# Fitting a minibinder to a phage tail assembly protein

A protein surface that mixes greasy and polar groups poses an awkward chemical problem. A binder has to cover the hydrocarbon closely enough to push water away, yet any amide or charge it buries along the way needs a new partner. The site considered here, on a phage tail assembly protein from Gammaproteobacteria, is such a surface: mostly helical, with leucines and an isoleucine lying among asparagines, a serine and a lysine.

The target sequence, possibly one domain of the full protein: MSEANPMASMEGETQSVSNTGAAVTVKLVKPIRGMAEILLREPSASDLRGVKILDVINMDTMSLEVVVPRLSMNGFTKDDFLNLHPKDMLNIGLQVSGFFAL

The starting design, a minibinder of 94 residues: EEEEEEEEEEESEADRELKRQLEEIKENALRILREFLEEEEEDGDDDDDEADRQILEALKEHARKILRFFKSFPQEWARELAKDFEQELKKILN

In silico complex, binder last:
């Protein structure tokens, strides 16, 4: 909990948008391989290679298992995705979908 | 010769496919929200912890983003889709 970026709490509107690399932290209900959270960066065009954007917005699991590891800043793998607690998978999907739902 | 009446908004194949995909997004979002809320009520071993509250807030935010996304399309059918989605959300959350 105290690992929040202190600059984010002082800068901007305290919504963690001060990290312009666009990292989103998703807290896990069930930690995986010692990870209590997943750090996701904002996607670029190359991160969607081979994946349809509307499938990601719709949280298609086959699309998410490809995209989420590409966005992970802390070593999240495809195997980790397959081992996610369902609530964590849902929460991650909602965040990733939100990157593209404009 | 009968002239064709004014055609409704002309839909290309790409436009029909887009409409189908956005309808699927709407239905999926509604299904996930309904199932989440039914689990909270019908699960005798309910677990109204912080995780469930965070997911519900994420679901609501996701729904707002989806509404904004639908409204960003110029087609009349997209506005109708957004209105239908919003009405269904009100029923579920009330």

All structures and outcomes here were computed by a prediction model, and none was measured in an experiment.

The starting design met the target with its first and second helices. From the first, Gln21, Ile25 and Asn28 covered the target's Leu54, Ile57 and Asn58. The second ran from a salt bridge between Asp52 and the target's Lys87, past the target's Leu94, to Phe69 at the other end of the interface. A script chose the mutations and made each variant from the running best. Residues below belong to the binder unless they are called the target's.

## 1. Leu18 and Leu22

The first variant put isoleucine in place of Leu18 and proline in place of Leu22, and it ranked far lower than the starting design. Both leucines sat in the first helix and only grazed the target's Leu54. The mutant could not be placed on the target with confidence. Proline lacks the backbone hydrogen that a helix uses for hydrogen bonding, so a disturbed helix seemed a likelier cause than the loss of such light contacts.

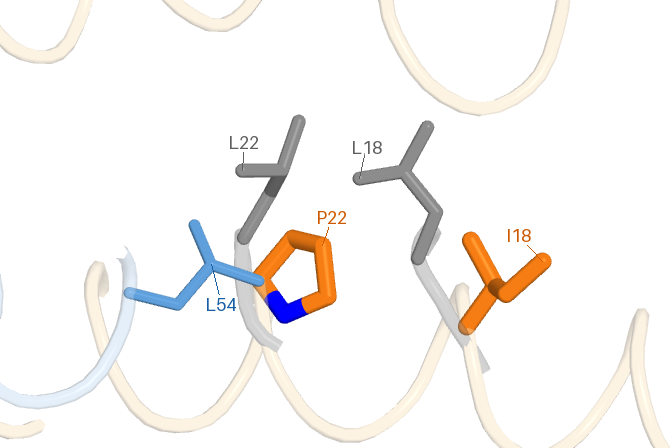
Isoleucine in place of Leu18 and proline in place of Leu22 near the target's Leu54, with old side chains in gray, new ones in orange and target residues in blue. Here and below, any dashes link polar atoms that lie close in one sampled model; a bond that most other predictions lack is treated as absent in the text.

## 2. Ile25 and Phe69

With leucine in place of both Ile25 and Phe69, predicted binding was much weaker. Leu25 still rested against the target's Ile57 and Asn58, and Asn28 gained packing against that asparagine. Phe69, however, had spanned the target's Leu54, Ile57 and Ala101, whereas Leu69 held no lasting contact. Leucine may have been too small to cover this hydrophobic patch, though either mutation could have contributed.

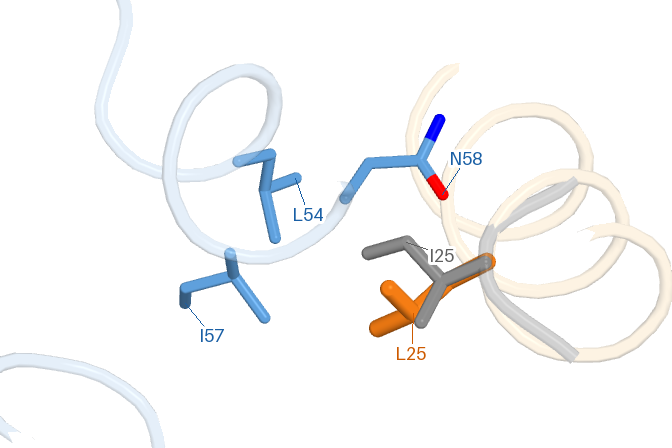
Leucine in place of Ile25, with the target's Leu54, Ile57 and Asn58.

## 3. Leu22 and Glu24

Lysine in place of both Leu22 and Glu24 came out far behind in the prediction. The original first-helix residues had brushed the target's Leu54 and Asn58, respectively, and no reliable complex emerged for the variant. Adding positive charge while removing a leucine might have unsettled the helix packing, but the contacts offered no clear explanation.

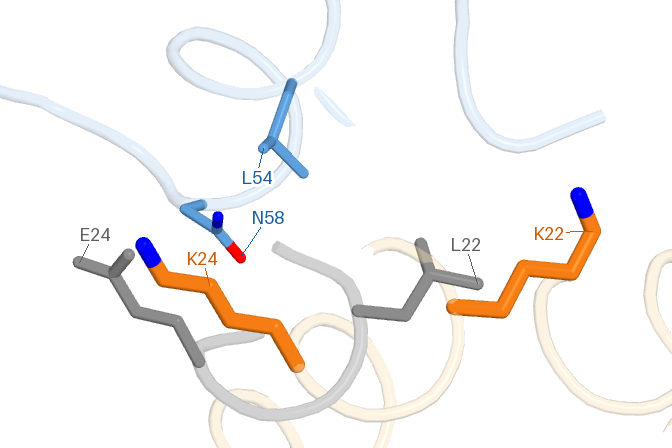
Lysines in place of Leu22 and Glu24, near the target's Leu54 and Asn58.

## 4. Asn28 and Ala58

Leucine in place of Asn28, together with valine in place of Ala58, was expected to hurt badly. Asn28 had hydrogen bonded to both the backbone and the side chain of the target's Asn58, while Ala58 lay against the target's Leu94. The variant's position on the target was uncertain. A leucine side chain cannot make those hydrogen bonds, and valine is bulkier than alanine and less comfortable in a helix, so both were plausible causes.

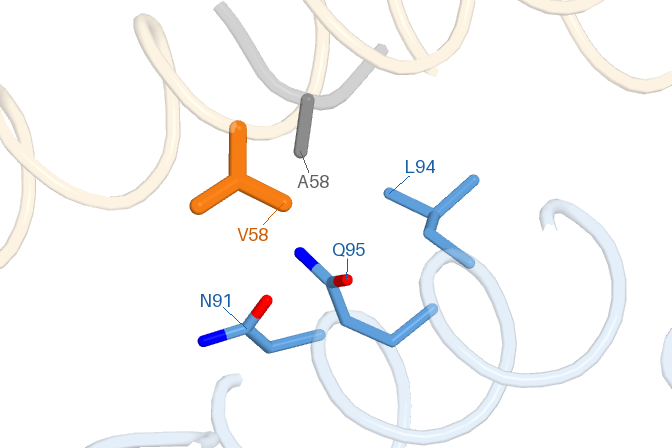
Valine in place of Ala58, with the target's Asn91, Leu94 and Gln95.

## 5. Ile25 and Lys65

This variant carried tyrosine in place of Ile25 and valine in place of Lys65, and it ranked far lower. Ile25 had nestled against the target's Ile57 and Asn58, and Lys65 had lain over the target's Gly98. With no trustworthy arrangement to inspect, the reasons were guesses: tyrosine may have crowded the first helix away, or valine may have fallen short of the surface that lysine reached.

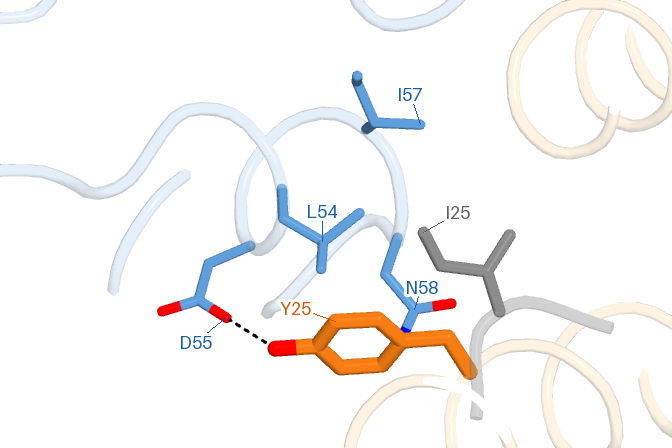
Tyrosine in place of Ile25, with the target's Leu54, Asp55, Ile57 and Asn58.

## 6. Ile55 and Lys65

Predicted binding was far weaker with asparagine in place of Ile55 and arginine in place of Lys65. Ile55 had fitted among the target's Lys87, Leu90 and Asn91, and the variant found no convincing placement. Arginine kept a long, positive side chain at the position facing the target's Gly98. Suspicion therefore fell more on the exchange of a hydrocarbon for a polar amide, although that was not tested alone.

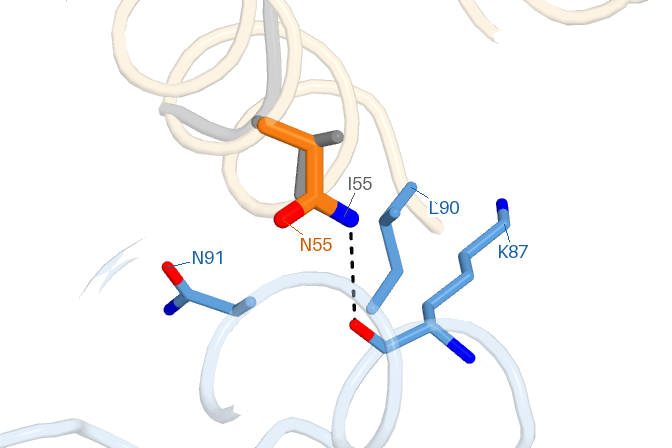
Asparagine in place of Ile55, with the target's Lys87, Leu90 and Asn91.

## 7. Gln54 and Leu59

Aspartate in place of Gln54 and alanine in place of Leu59 came out ahead in the prediction, and both were carried forward in the new running best. Position 54, on the second helix, had no consistent target contact before or after. Leu59 had pressed against the target's Leu94, which Ala59 hardly reached, but Phe36 on the first helix now met the target's Leu90. A smaller side chain may have let the helices settle differently, though the aspartate's part could not be separated out.

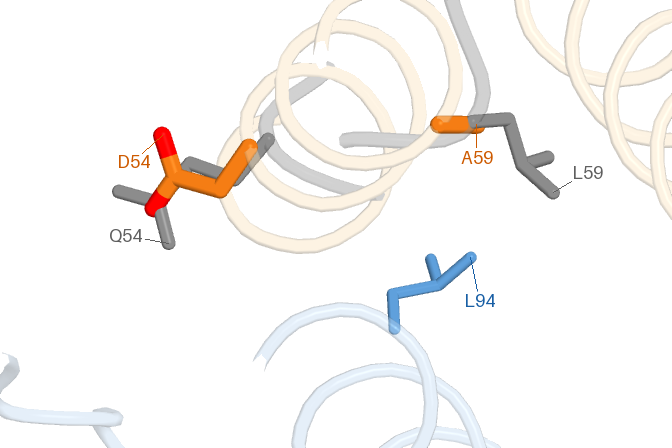
Alanine in place of Leu59 and aspartate in place of Gln54, with the target's Leu94.

## 8. Asn28 and Ile32

With phenylalanine in place of Asn28 and tyrosine in place of Ile32, the design ranked far below the running best. Asn28 had supplied hydrogen bonds to the target's Asn58, and Ile32 had leaned on the target's Leu90. No dependable complex was predicted. Large rings on neighbouring helical turns may not have fitted, and as in variant 4, the hydrogen-bonding amide at position 28 was gone.

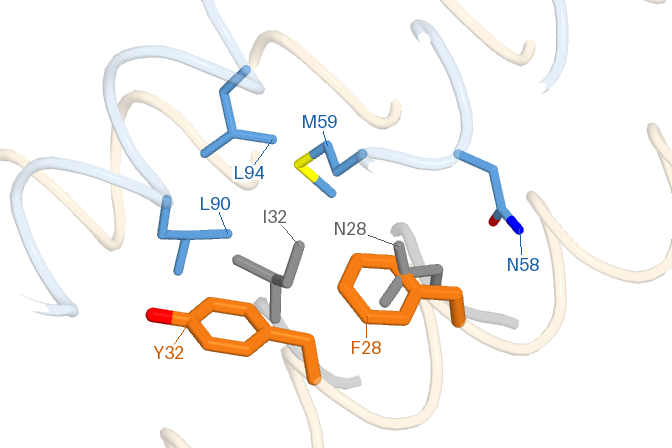
Phenylalanine in place of Asn28 and tyrosine in place of Ile32, with the target's Asn58, Met59, Leu90 and Leu94.

## 9. Glu17 and Asp48

Lysine in place of Glu17 and tyrosine in place of Asp48 left the ranking about level, and neither was kept. Position 17, in the first helix, did not engage the target with either charge. Asp48, in a loop, had skimmed the target's Val29 and Lys87, and Tyr48 made no persistent contact in this variant. Little was lost or gained at the interface.

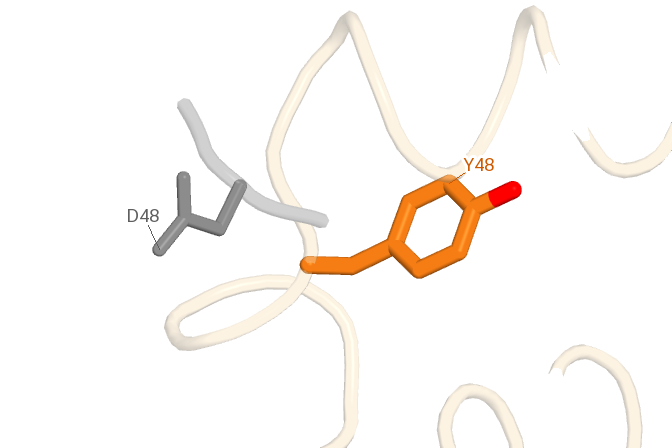
Tyrosine in place of Asp48, with the old binder laid onto the new pose and no target residue near enough to draw.

## 10. Asp48 and Phe69

Leucine in place of Asp48 and lysine in place of Phe69 were expected to hurt greatly. Leu48 lost the loop's faint contact. Lys69 still reached the target's Ala101, but no longer covered the target's Leu54 and Ile57. A flexible chain with a charged tip was probably a poor substitute for a broad ring on that greasy surface.

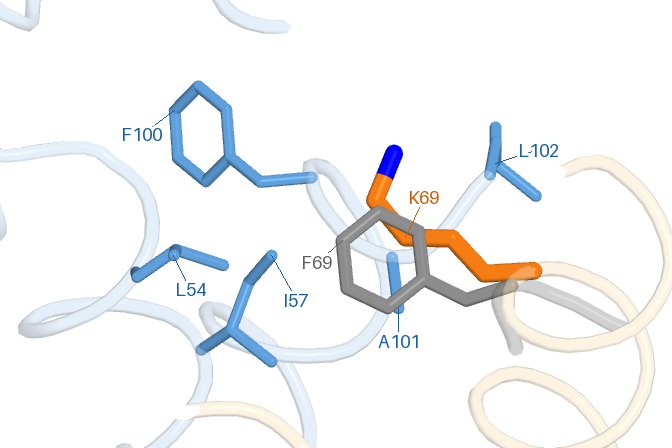
Lysine in place of Phe69, with the target's Leu54, Ile57, Phe100, Ala101 and Leu102.

## 11. Ile25 and Phe69

Next came valine in place of Ile25 and methionine in place of Phe69, a pair that fell far behind in the prediction. Val25 retained contact with the target's Ile57 and Asn58. Met69 kept the target's Ile57 and Ala101 but let go of the target's Leu54, against which the binder's Leu22 now packed. Both replacements were hydrophobic, which suggested that size and shape mattered here as well.

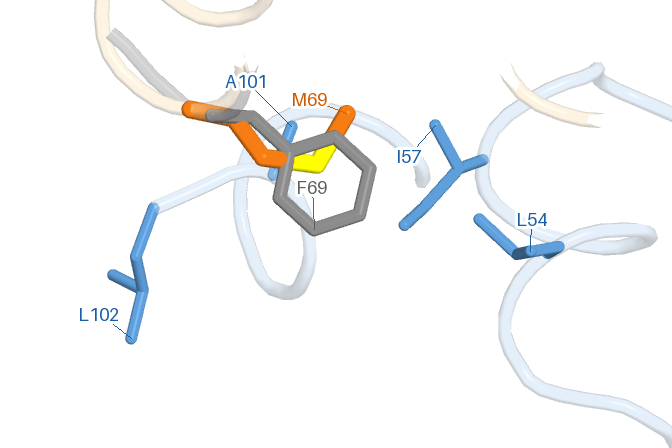
Methionine in place of Phe69, with the target's Leu54, Ile57, Ala101 and Leu102.

## 12. Asp48 and Phe69

Serine in place of both Asp48 and Phe69 made predicted binding much weaker. Ser48 only brushed the target's Lys87, and Ser69 exchanged the ring's packing for a hydrogen bond to the backbone of the target's Leu102. Elsewhere, Ile25 reached the target's Leu54, His62 hydrogen bonded to the backbone of the target's Ile57, and Lys65 met the target's Ala101. These additions apparently could not make up for the hydrophobic surface that phenylalanine had buried.

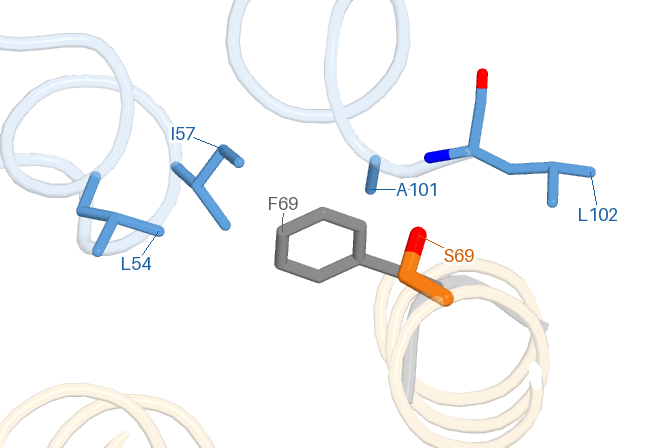
Serine in place of Phe69, with the target's Leu54, Ile57, Ala101 and Leu102.

## 13. Phe36 and Asp48

The variant with glutamine in place of Phe36 and tyrosine in place of Asp48 ranked higher and became the running best. Gln36 lay against the target's Leu90, as Phe36 had. Tyr48 packed against the target's Val29 and Lys87, which aspartate had only skimmed, and Glu39 gained a salt bridge to the same lysine.

This arrangement suited lysine, whose hydrocarbon stem can lie along a ring while its tip pairs with an acid. Since the same tyrosine had brought no gain in variant 9, its effect probably depended on the accompanying mutation.

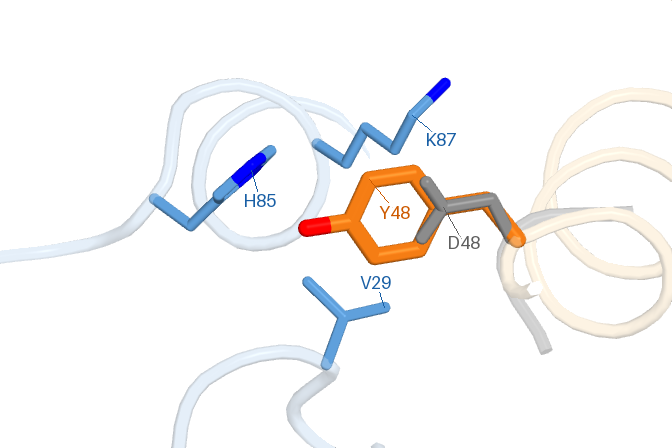
Tyrosine in place of Asp48, with the target's Val29, His85 and Lys87.

## 14. Leu37 and Ile66

Predicted binding was essentially unchanged by lysine in place of Leu37 and leucine in place of Ile66, so the running best stood. Position 37 stayed out of the interface. Ile66 had lightly touched the target's Ile57, Ser97 and Ala101, and Leu66 did much the same without the serine. This marginal position seemed to accept either isomer.

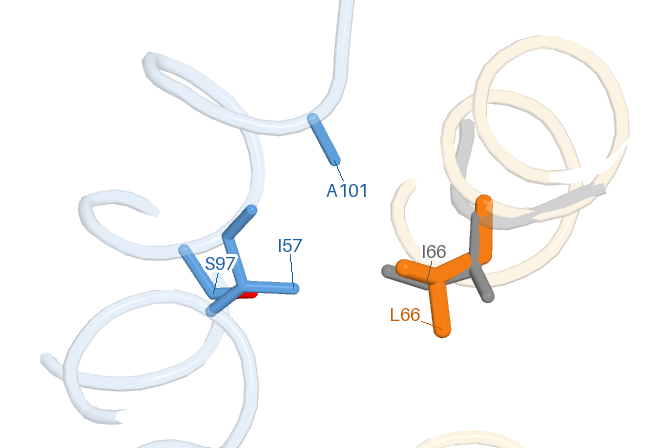
Leucine in place of Ile66, with the target's Ile57, Ser97 and Ala101.

## 15. Ile25 and Gln36

Valine in place of Ile25 and methionine in place of Gln36 ranked far lower. In the running best, Ile25 covered the target's Leu54 as well as its Ile57 and Asn58. Valine, one carbon smaller, lost the leucine, while Met36 gave up the contact with the target's Leu90. The first helix thus loosened at separate points, and either loss could have mattered.

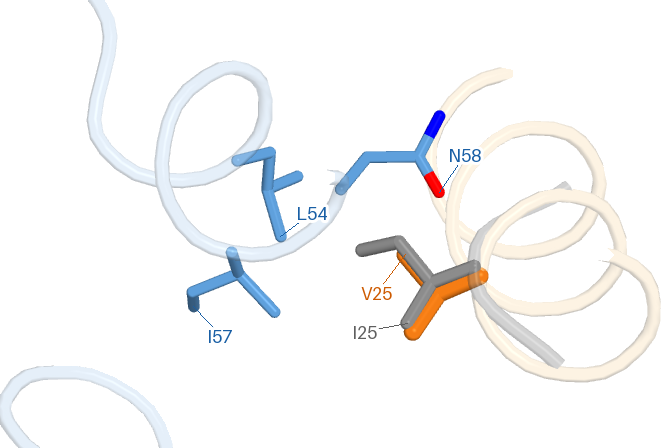
Valine in place of Ile25, with the target's Leu54, Ile57 and Asn58.

## 16. Glu39 and Lys71

Asparagine in place of Glu39 and leucine in place of Lys71 came out about even in the prediction and were not retained. The salt bridge from Glu39 to the target's Lys87 gave way to a glancing contact, and position 71 had no regular target partner in either form. That bridge appeared dispensable, perhaps because Asp52 already paired with the same lysine.

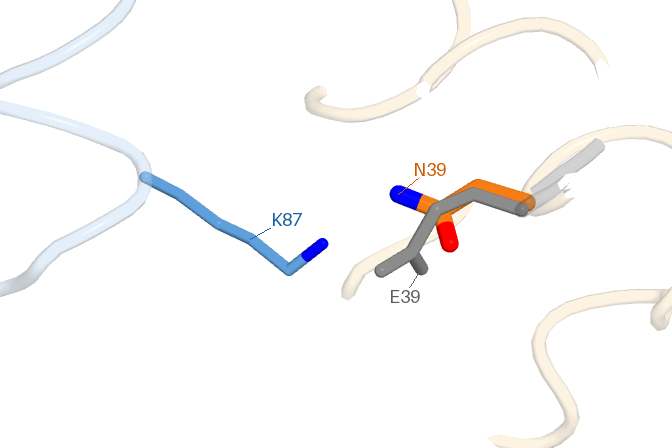
Asparagine in place of Glu39, with the target's Lys87.

## 17. Leu22 and Lys91

Phenylalanine in place of Leu22 and glutamate in place of Lys91 were expected neither to help nor to hurt, leaving the running best as it was. Phe22 settled onto the target's Leu54, which leucine had only grazed, while position 91 in the third helix remained uninvolved. The extra packing may have added little because Gln21, Ile25 and Phe69 already surrounded that target leucine.

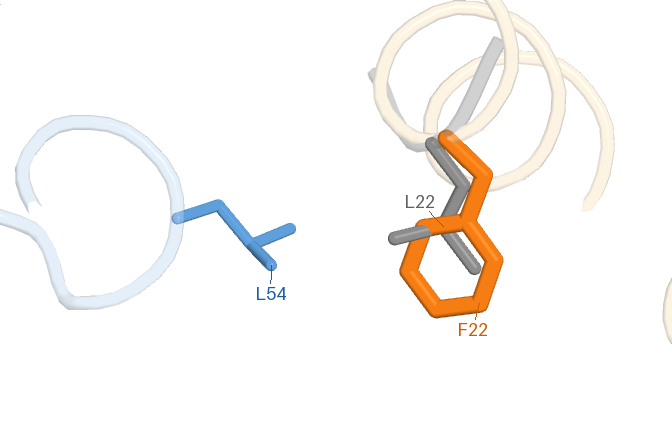
Phenylalanine in place of Leu22, with the target's Leu54.

## 18. Glu24 and Ile25

With leucine in place of both Glu24 and Ile25, predicted binding was weaker, and the pair was set aside. In the running best, Glu24 hydrogen bonded to the target's Asn58, which Leu24 could only brush. Leu25 kept the target's Ile57 and Asn58 but, like valine in variant 15, missed the target's Leu54. The lost hydrogen bond, the altered branching or both could have been responsible.

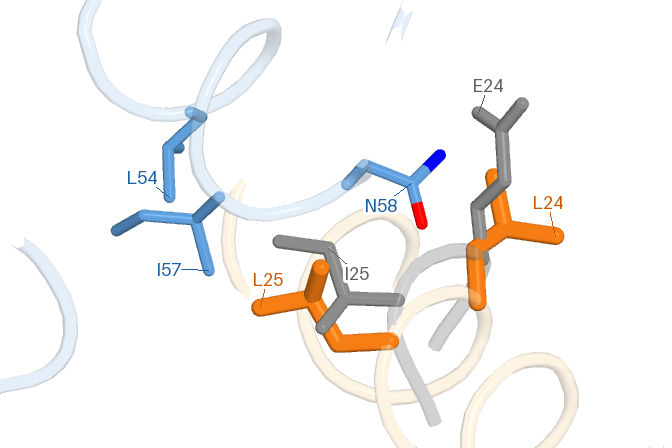
Leucines in place of Glu24 and Ile25, with the target's Leu54, Ile57 and Asn58.

## The resulting design

The best design overall was variant 13, which ranked far higher than the start and had a confidently predicted interface. It carried aspartate in place of Gln54 and alanine in place of Leu59 from variant 7, along with glutamine in place of Phe36 and tyrosine in place of Asp48.

Its sequence: EEEEEEEEEEESEADRELKRQLEEIKENALRILREQLEEEEEDGDDDYDEADRDILEAAKEHARKILRFFKSFPQEWARELAKDFEQELKKILN

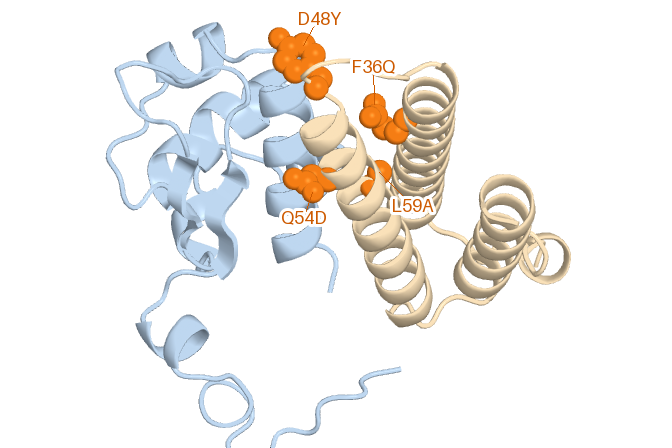
The whole final complex, with the target in pale blue, the binder in pale orange and the side chains that differ from the start as orange spheres.

## What this target wants from a binder

Because mutations always came in pairs, preferences at single positions remained inferences. The most consistent concerned the hydrophobic patch formed by the target's Leu54, Ile57 and Ala101, where the predictions favored a broad phenylalanine ring at position 69 and isoleucine at position 25. Every variant that replaced either ranked lower. Beside that patch they favored polar partners for the target's Asn58, chiefly the amide of Asn28, supported by Glu24.

Along the target's Leu90 and Leu94, the favored design used aliphatic side chains, Ile32, Ile55 and a small Ala58, with Gln36 alongside and alanine sufficing at position 59. His62 hydrogen bonded to the target's Ser97, and Lys65 covered the target's Gly98. The target's Lys87 was met by an acid at position 52 and by Tyr48, which came out ahead when paired with Gln36. A further acid at position 39 appeared optional.

The predictions disfavored variants with smaller or charged residues at position 69, even close relatives of isoleucine at 25, or hydrophobic replacements for Asn28. Less directly, they argued against proline or lysine at position 22, extra bulk at 32 or 58, and a polar residue at 55. Overall, they favored closely fitted hydrophobic side chains over the target's greasy patches, with hydrogen-bonding partners kept for the asparagine between them.